Editing an antibody against a Massilia glutathione peroxidase

An isoleucine on one strand of the target, a glutathione peroxidase from Massilia, marked the site. It belonged to a small hydrophobic patch bordered by lysines, arginines and some aspartate. All structures and outcomes here came from computer prediction, and none was confirmed by experiment.

Target sequence: MNDTATLPPLPDRLSIDPSSPFHNRDAFMREIGIRFNDKDRHDVEEYCMSEGWIKVAAGRTLDRKGKPMLIKLKGKVEAYYK

Starting antibody Fv: VH: DVQLQESGPSLVKPSQTLSLTCSVTGDSITKGFWSWIRKFPGNRLEYMGFVKDEEIIVYNPSLKSRISITRDTSKNQYYLDLNSVTTEDTATYYCANSPLYYWGQGTLVTVSA VL: DIVLTQSPATLSVTPGNSVSLSCRASQSIDNYLHWYQQKSHESPRLLIKYASTLVSGIPSRFSGSGSGTDFTLSINSVETEDFGMYFCQQSYDEDFTFGGGTKLEIK

This is the structural model for those sequences.
């Protein structure tokens, strides 16, 4: 399978939430990896590489709309296709 | 249910290090964010910092030169070390889980000669 | 640092009346604003998360509104158990900060 040759570049900012304006369905054609401060993370809900942050869930609590409460963490962000 | 309990000295001399322990029961500290907050005389709250894991530890910039927050997952505990204390560090210290749903009962620490 | 300014510093109210407490941020923090109550001799208790979401178990007389820089906590028909300190706190970035607090006291 020639996945990398057919995939769009990962956007600067991307959310897993389909209702977000920063969601991009084409980027999810293959599994995505996120490094934060040079370490892989598996708990990232949204990232922005140029601004240097990730958003992660703040525990198990959900808002009234069933979405996780998020905390923004500043640092070096790299996104890649696995 | 999750319970947090602060422990440590109630009196610390100026220039020494204030060291506190938060013991957590009912959930693992490997999940979520684990915070220290203090309340000064006069009812002002200050967020001191949190630990999530070995790669994510955040400190209040005003304390960054003298604060350390660490954890021991085998004991389900996390810790506060505040160096070079002065009488202005006299406060009630709370440990809390993010988004600050669960709080310890607080421990008063007095810094006095 | 994001500064949160709460007003008034003290608010005196007769039980049964309604009140509003203000929290203003030094920059836009979207809806990343949370409200806490602290009664005498108790730890703080989260009331409202993300500006307007009522936490489970908190009485419905509490409500929150606002976004950006101006936020309000409203208490409809204050009860005697509501007296104490109220704090706002932002989580817009990792450098969380609290407001200075509003003391709600009996008139």
């Amino acid at each position: 399978m020639n996945d990398t040759a057919t995939l769009p570049p990962l956007p600067d900012r991307l959310s897993i939430d389909p209702s977000s304006p920063f969601h991009n369905r084409d980027a999810f054609m293959r599994e995505i990896g996120i490094r934060f401060n040079d370490k892989d993370r598996h708990d990232v809900e949204e990232y922005c590489m140029s601004e240097g942050w990730i958003k992660v869930a703040a525990g198990r609590t959900l808002d009234r709309k069933g979405k996780p409460m998020l905390i923004k963490l500043k640092g070096k962000v790299e996104a890649y296709y696995k | 249910d999750v319970q947090l309990q602060e422990s440590g000295p109630s009196l610390v001399k100026p220039s020494q290090t204030l060291s506190l322990t938060c013991s957590v029961t009912g959930d693992s500290i490997t999940k979520g964010f684990w915070s220290w907050i203090r309340k000064f005389p006069g009812n002002r709250l200050e967020y001191m910092g949190f630990v999530k894991d070995e790669e994510i530890i955040v400190y209040n910039p005003s304390l960054k030169s003298r604060i350390s927050i660490t954890r021991d997952t085998s004991k389900n505990q996390y810790y506060l070390d505040l160096n070079s204390v002065t009488t202005e560090d006299t406060a009630t210290y709370y440990c809390a889980n993010s988004p600050l749903y669960y709080w310890g009962q607080g421990t008063l620490v007095t810094v006095s000669a | 640092d994001i500064v949160l300014t709460q007003s008034p510093a003290t608010l005196s109210v007769t039980p049964g009346n309604s009140v509003s407490l203000s929290c203003r941020a030094s920059q836009s923090i979207d809806n990343y604003l949370h409200w806490y109550q602290q009664k005498s001799h108790e730890s703080p208790r989260l009331l409202i998360k993300y500006a307007s979401t009522l936490v489970s178990g908190i009485p419905s007389r509490f409500s929150g509104s606002g976004s950006g820089t101006d936020f309000t906590l409203s208490i409809n028909s204050v009860e005697t158990e509501d007296f104490g300190m109220y704090f706002c706190q932002q989580s817009y970035d990792e450098d969380f900060t609290f407001g200075g607090g509003t003391k709600l006291e009996i008139k």

Antibody residues carry H: for the heavy chain or L: for the light chain, and target residues have no prefix. Numbering is sequential along each chain.

The first variant put tyrosine in place of H:Phe33, phenylalanine in place of L:Tyr50 and alanine in place of L:Phe96. H:Phe33, in CDR-H1, had covered Val56, Ala58, Ile71 and Leu73. L:Tyr50 had touched Met69 and hydrogen-bonded to the Leu70 backbone, and L:Phe96 had rested on Ile71. The variant was predicted to bind far worse than the start, and no reliable pose emerged. Adding a hydroxyl at the hydrophobic patch while removing a ring and a hydrogen bond nearby may have been too costly.

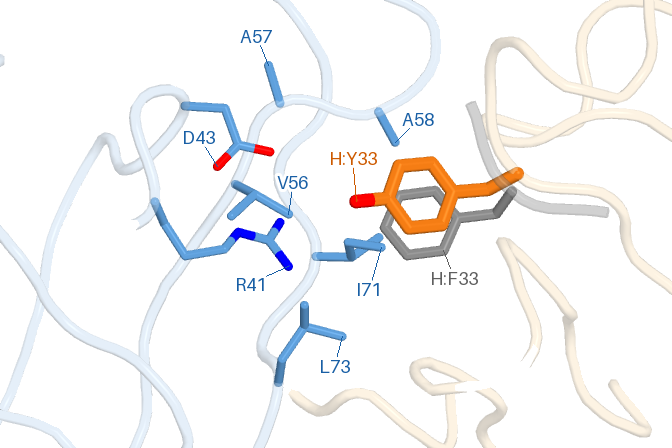
Tyrosine in place of H:Phe33 near Val56, Ala58, Ile71 and Leu73, with the old side chain gray, the new one orange and target residues blue. Each close-up shows one of several predicted models, with close polar atoms joined by dashes; the text counts only contacts that most of the models share.

Next came aspartate in place of H:Glu55, which lay against Lys39 from CDR-H2, and glutamate in place of L:Tyr92, which grazed Lys72 from CDR-L3. This pair outperformed the start in silico and became the running best. H:Asp55 formed a salt bridge with Lys39, while L:Glu92 bridged to Lys72 and Lys74 and made a backbone hydrogen bond to Lys72. Better pairing with the lysines probably helped, though neither edit was tested alone.

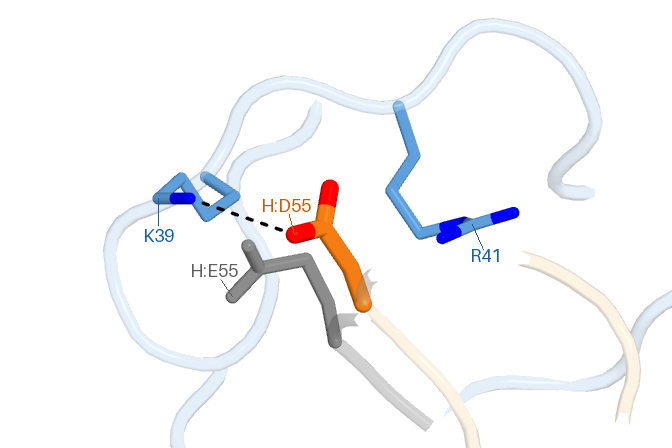
Aspartate in place of H:Glu55, beside Lys39 and Arg41.

Glutamine then went in place of H:Gly32, along with valine in place of H:Ser98 and glutamine in place of H:Pro99 in CDR-H3. The glycine had brushed Ala58 and Gly59, the serine had just reached Ala58, and the proline had sat against Ala58 and Met69. The edits were predicted to stabilize the complex, and all were kept. H:Val98 packed against Ala58 and Ile71, while both glutamines retained their predecessors' contacts. The added nonpolar packing plausibly outweighed two losses, the contact of H:Phe33 with Ile71 and the salt bridge from H:Lys52 to Asp43.

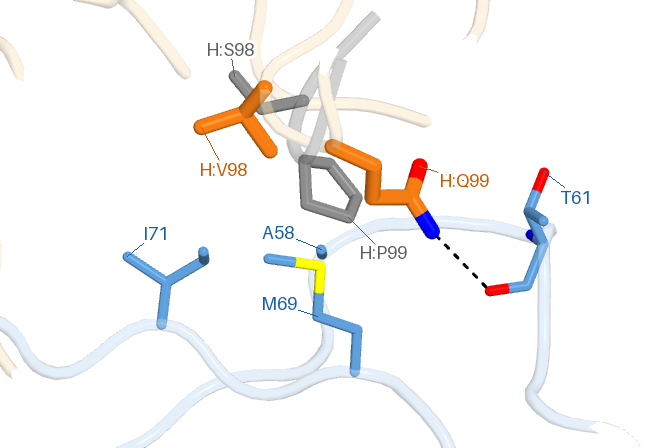
Glutamine in place of H:Pro99 and valine in place of H:Ser98, near Ala58, Met69 and Ile71.

Another variant combined asparagine in place of H:Phe33, then lying on Val56, Ala58 and Leu73, with phenylalanine in place of L:Tyr32, which skimmed Lys55 from CDR-L1. In silico it underperformed the running best by a wide margin. The asparagine hydrogen-bonded to the Ala58 backbone but gave up the ring's packing. With the light-chain contact unchanged, uncovering the hydrophobic patch seemed the likelier cause.

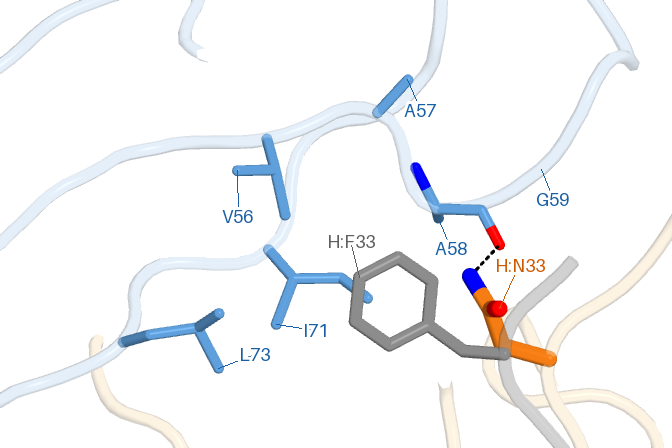
Asparagine in place of H:Phe33, near Val56, Ala58 and Leu73.

Tyrosine in place of H:Val98 was tried with leucine in place of H:Tyr102 and aspartate in place of L:Ser56. Only the valine had made steady contact, with Ala58 and Ile71. The combination was predicted to destabilize the complex severely and gave no trustworthy pose. A tyrosine may have been too large for the space the valine filled.

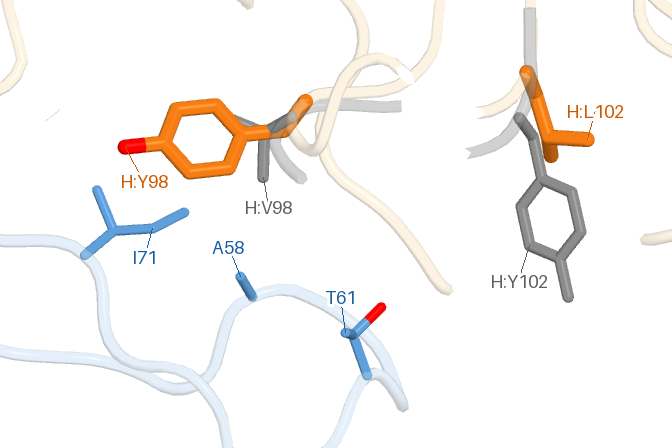
Tyrosine in place of H:Val98 and leucine in place of H:Tyr102, with Ala58, Thr61 and Ile71.

Glutamate went in place of both H:Asp53, the CDR-H2 salt-bridge partner of Arg41, and L:Ser56, which had no lasting target contact. Predicted binding was worse. The bridge survived and L:Glu56 still found no partner, so the contacts did not explain the decline.

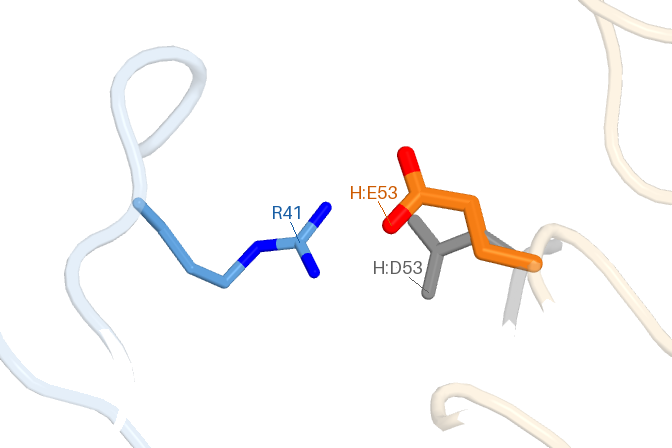
Glutamate in place of H:Asp53, beside Arg41.

The following variant carried leucine in place of H:Ile56, tyrosine in place of H:Val98 and phenylalanine in place of H:Tyr102. The isoleucine had leaned on Arg41 and Leu73 and the valine on Ala58 and Ile71, while H:Tyr102 had no steady partner. It was predicted to bind far worse and could not be placed with confidence. Both variants containing H:Tyr98 had ended this way, which supported crowding as the cause without isolating it.

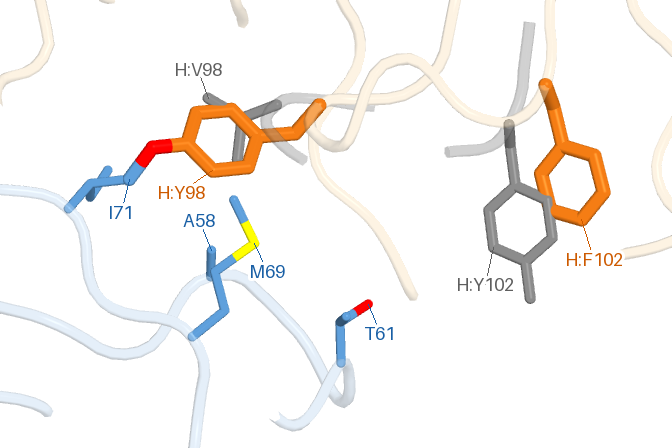
Tyrosine in place of H:Val98 and phenylalanine in place of H:Tyr102, with Ala58, Met69 and Ile71.

In CDR-L3, aspartate in place of L:Glu92 and methionine in place of L:Asp93 changed the residues salt-bridged to Lys72 and Lys74, respectively. This variant underperformed in silico. The shorter L:Asp92 hardly reached Lys72, and the methionine lay against Lys74 with no charge to offer. Losing both bridges was the probable cost.

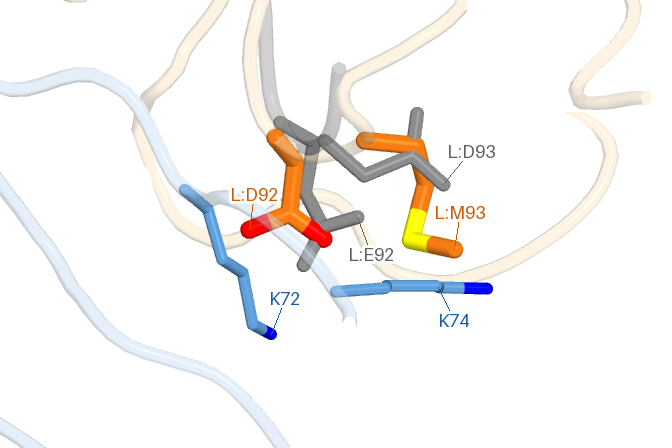
Methionine in place of L:Asp93 and aspartate in place of L:Glu92, beside Lys72 and Lys74.

Serine in place of H:Thr30, which made no regular contact, came with tyrosine in place of H:Lys52, by then only glancing off Arg41 and Asp43. The result was predicted to bind better and became the running best. H:Tyr52 hydrogen-bonded to Asp43, H:Phe33 regained Ile71, and H:Ser30 stayed out of contact. A neutral hydrogen-bond donor may have suited this spot because it could engage Asp43 without bringing positive charge near Arg41, although the serine's share was unknown.

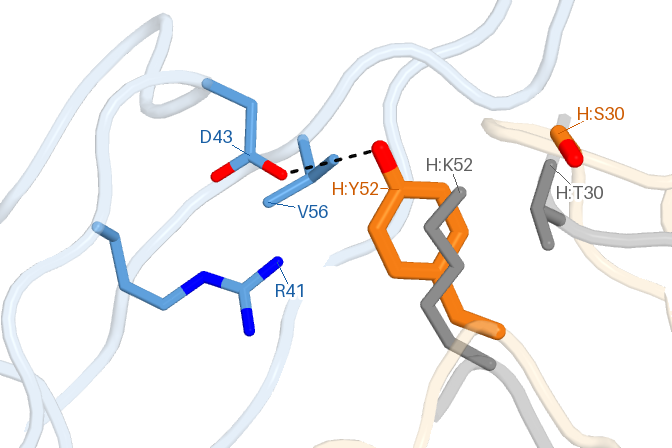
Tyrosine in place of H:Lys52 and serine in place of H:Thr30, with Arg41, Asp43 and Val56.

Tyrosine in place of H:Phe33 was next joined by leucine in place of H:Asp55 and isoleucine in place of L:Tyr32. The old residues had, in turn, covered the hydrophobic patch, bridged to Lys39 and grazed Lys55. A large destabilization was predicted. H:Tyr33 hydrogen-bonded to Arg41 and kept Val56 and Ile71, but lost Ala58 and Leu73. The leucine touched Lys39 without a bridge, and L:Ile32 made no steady contact. The links from H:Tyr52 to Asp43 and H:Asp53 to Arg41 also vanished, suggesting that the hydroxyl disturbed the neighboring polar network.

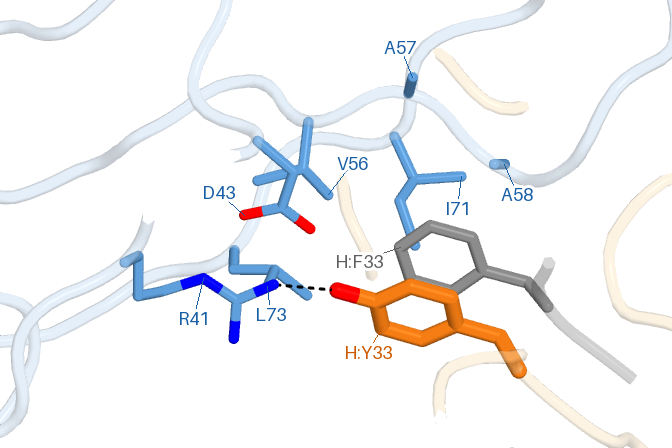
Tyrosine in place of H:Phe33, near Arg41, Asp43, Val56 and Ile71.

Glycine in place of H:Asp53 accompanied threonine in place of H:Tyr102 and glutamate in place of L:Asp93. The aspartates had paired with Arg41 and Lys74, respectively, and the tyrosine had no consistent contact. This set underperformed heavily in silico. L:Glu93 held its bridge, but the glycine lost contact and the pose shifted. H:Asp55 picked up Arg41, while H:Asp27 lost its bridge to Arg60 and L:Glu94 its backbone hydrogen bond with Lys72. Removing an anchor from CDR-H2 may have unsettled the wider interface.

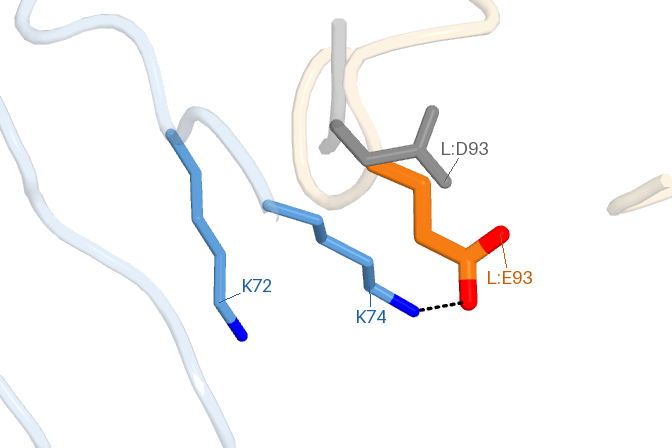
Glutamate in place of L:Asp93, beside Lys72 and Lys74.

A light-chain variant put aspartate in place of L:Tyr32, in faint contact with Lys55, and glutamate in place of L:Val55, which had no steady partner. Predicted binding was about the same, so the running best stood. Neither acid engaged the target, suggesting that negative charge did little unless it reached a partner.

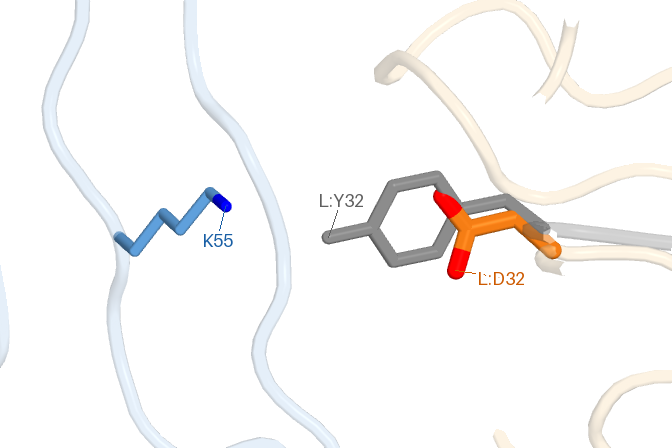
Aspartate in place of L:Tyr32, with Lys55.

Glutamate in place of H:Asp55 and proline in place of H:Gln99, both reversions, were combined with asparagine in place of L:Glu94. The aspartate had bridged to Lys39, the glutamine had touched Ala58 and Met69, and L:Glu94 had run along Lys72, Leu73 and Lys74. Together they were predicted to destabilize the complex. H:Glu55 touched Lys39 without a bridge, the proline kept only Met69, and the asparagine lost the backbone hydrogen bond with Lys72. Any of these losses could have contributed.

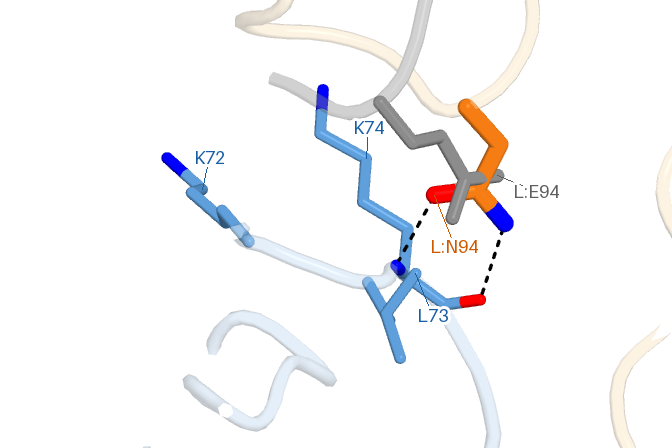
Asparagine in place of L:Glu94, alongside Lys72, Leu73 and Lys74.

Serine went in place of H:Gln32, which had skirted Ala58, Gly59 and Arg60, and arginine in place of framework residue L:Lys49, then without stable contact. The variant roughly matched the running best in silico and was not kept. The serine brushed Ala58 and Gly59 and the arginine just reached Thr61, contacts probably too slight to matter.

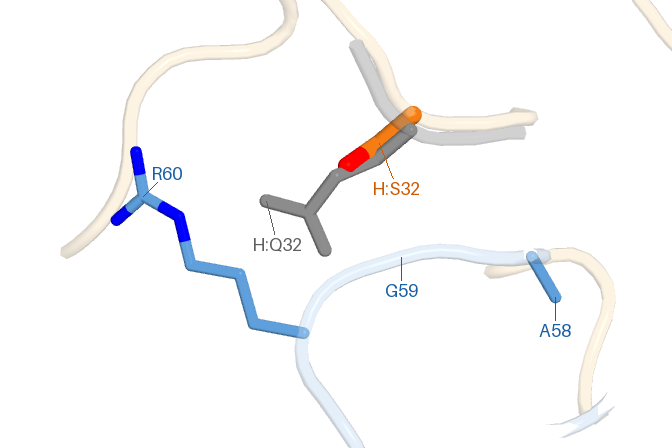
Serine in place of H:Gln32, near Ala58, Gly59 and Arg60.

Glycine in place of H:Asp53 was also paired with arginine in place of L:Tyr50 in CDR-L2. The aspartate had bridged to Arg41 while sitting near Asp43, and the tyrosine had lightly touched Met69. This design was predicted to bind worse. L:Arg50 gained a salt bridge with Asp63 and H:Asp55 took up Arg41, but the glycine made no steady contact and H:Asp27 again lost Arg60. The new bridges apparently did not repay the losses.

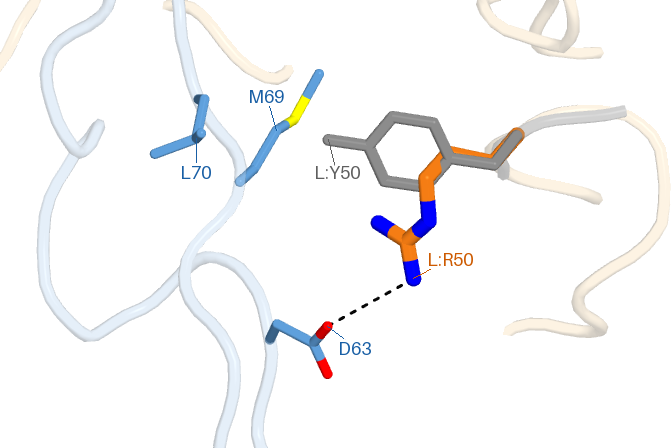
Arginine in place of L:Tyr50, near Asp63, Met69 and Leu70.

Within CDR-H1, histidine in place of H:Asp27 and valine in place of H:Phe33 altered the partner of Arg60 and the ring over the hydrophobic patch. The pair underperformed in silico. Histidine traded the salt bridge for a hydrogen bond and packing with Arg60. Valine touched Ala58 and Ile71 and made a backbone hydrogen bond with Ala58, but missed Val56 and Leu73. H:Phe50 also lost Leu73, H:Val98 lost Ile71 and H:Tyr52 lost Asp43, so the smaller side chain may have loosened its neighbors too.

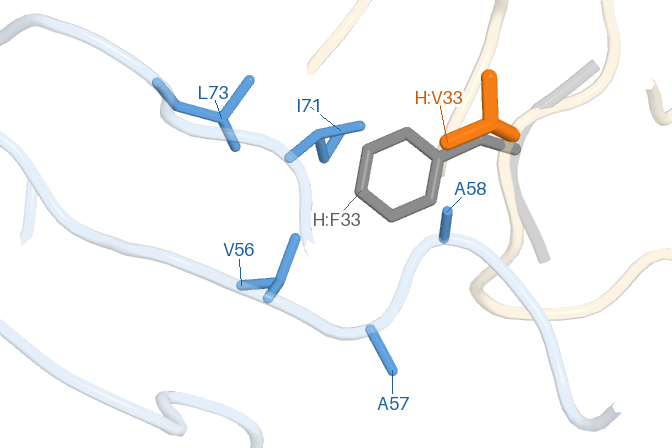
Valine in place of H:Phe33, near Val56, Ala58, Ile71 and Leu73.

The best design overall was the variant that added H:Ser30 and H:Tyr52 to the earlier H:Gln32, H:Asp55, H:Val98, H:Gln99 and L:Glu92. It was predicted to bind far better than the start, with moderate confidence in the modelled interface.

Final sequence: VH: DVQLQESGPSLVKPSQTLSLTCSVTGDSISKQFWSWIRKFPGNRLEYMGFVYDEDIIVYNPSLKSRISITRDTSKNQYYLDLNSVTTEDTATYYCANVQLYYWGQGTLVTVSA VL: DIVLTQSPATLSVTPGNSVSLSCRASQSIDNYLHWYQQKSHESPRLLIKYASTLVSGIPSRFSGSGSGTDFTLSINSVETEDFGMYFCQQSEDEDFTFGGGTKLEIK

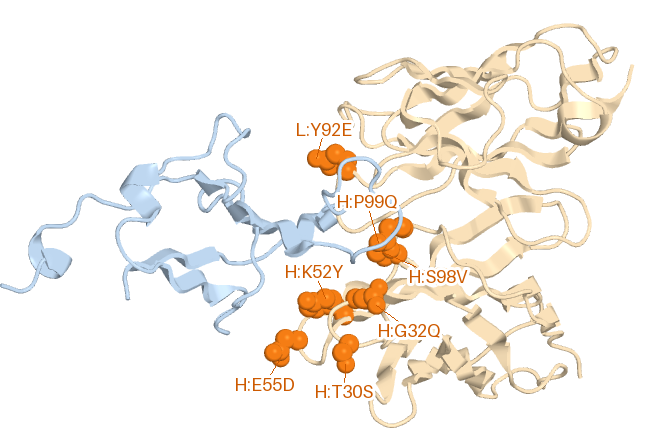
The final complex, with the target pale blue, the antibody pale orange and side chains that differ from the start as orange spheres.

Against this target, the predictions favored a nonpolar center over Val56, Ala58, Ile71 and Leu73, supplied by the rings of H:Phe33 and H:Phe50 and the branched side chains of H:Val98 and H:Ile56. Around it they favored acids of suitable reach: H:Asp27 for Arg60, H:Asp53 for Arg41, H:Asp55 for Lys39, L:Glu92 for Lys72 and L:Asp93 for Lys74. The neutral donor H:Tyr52 served Asp43, and L:Glu94 hydrogen-bonded to the strand's backbone. They disfavored variants with a more polar or smaller residue in place of H:Phe33, a bulky ring in place of H:Val98, a replacement for H:Asp53, or broken bridges to the lysines. Because every variant combined edits, these preferences for single positions remained inferences.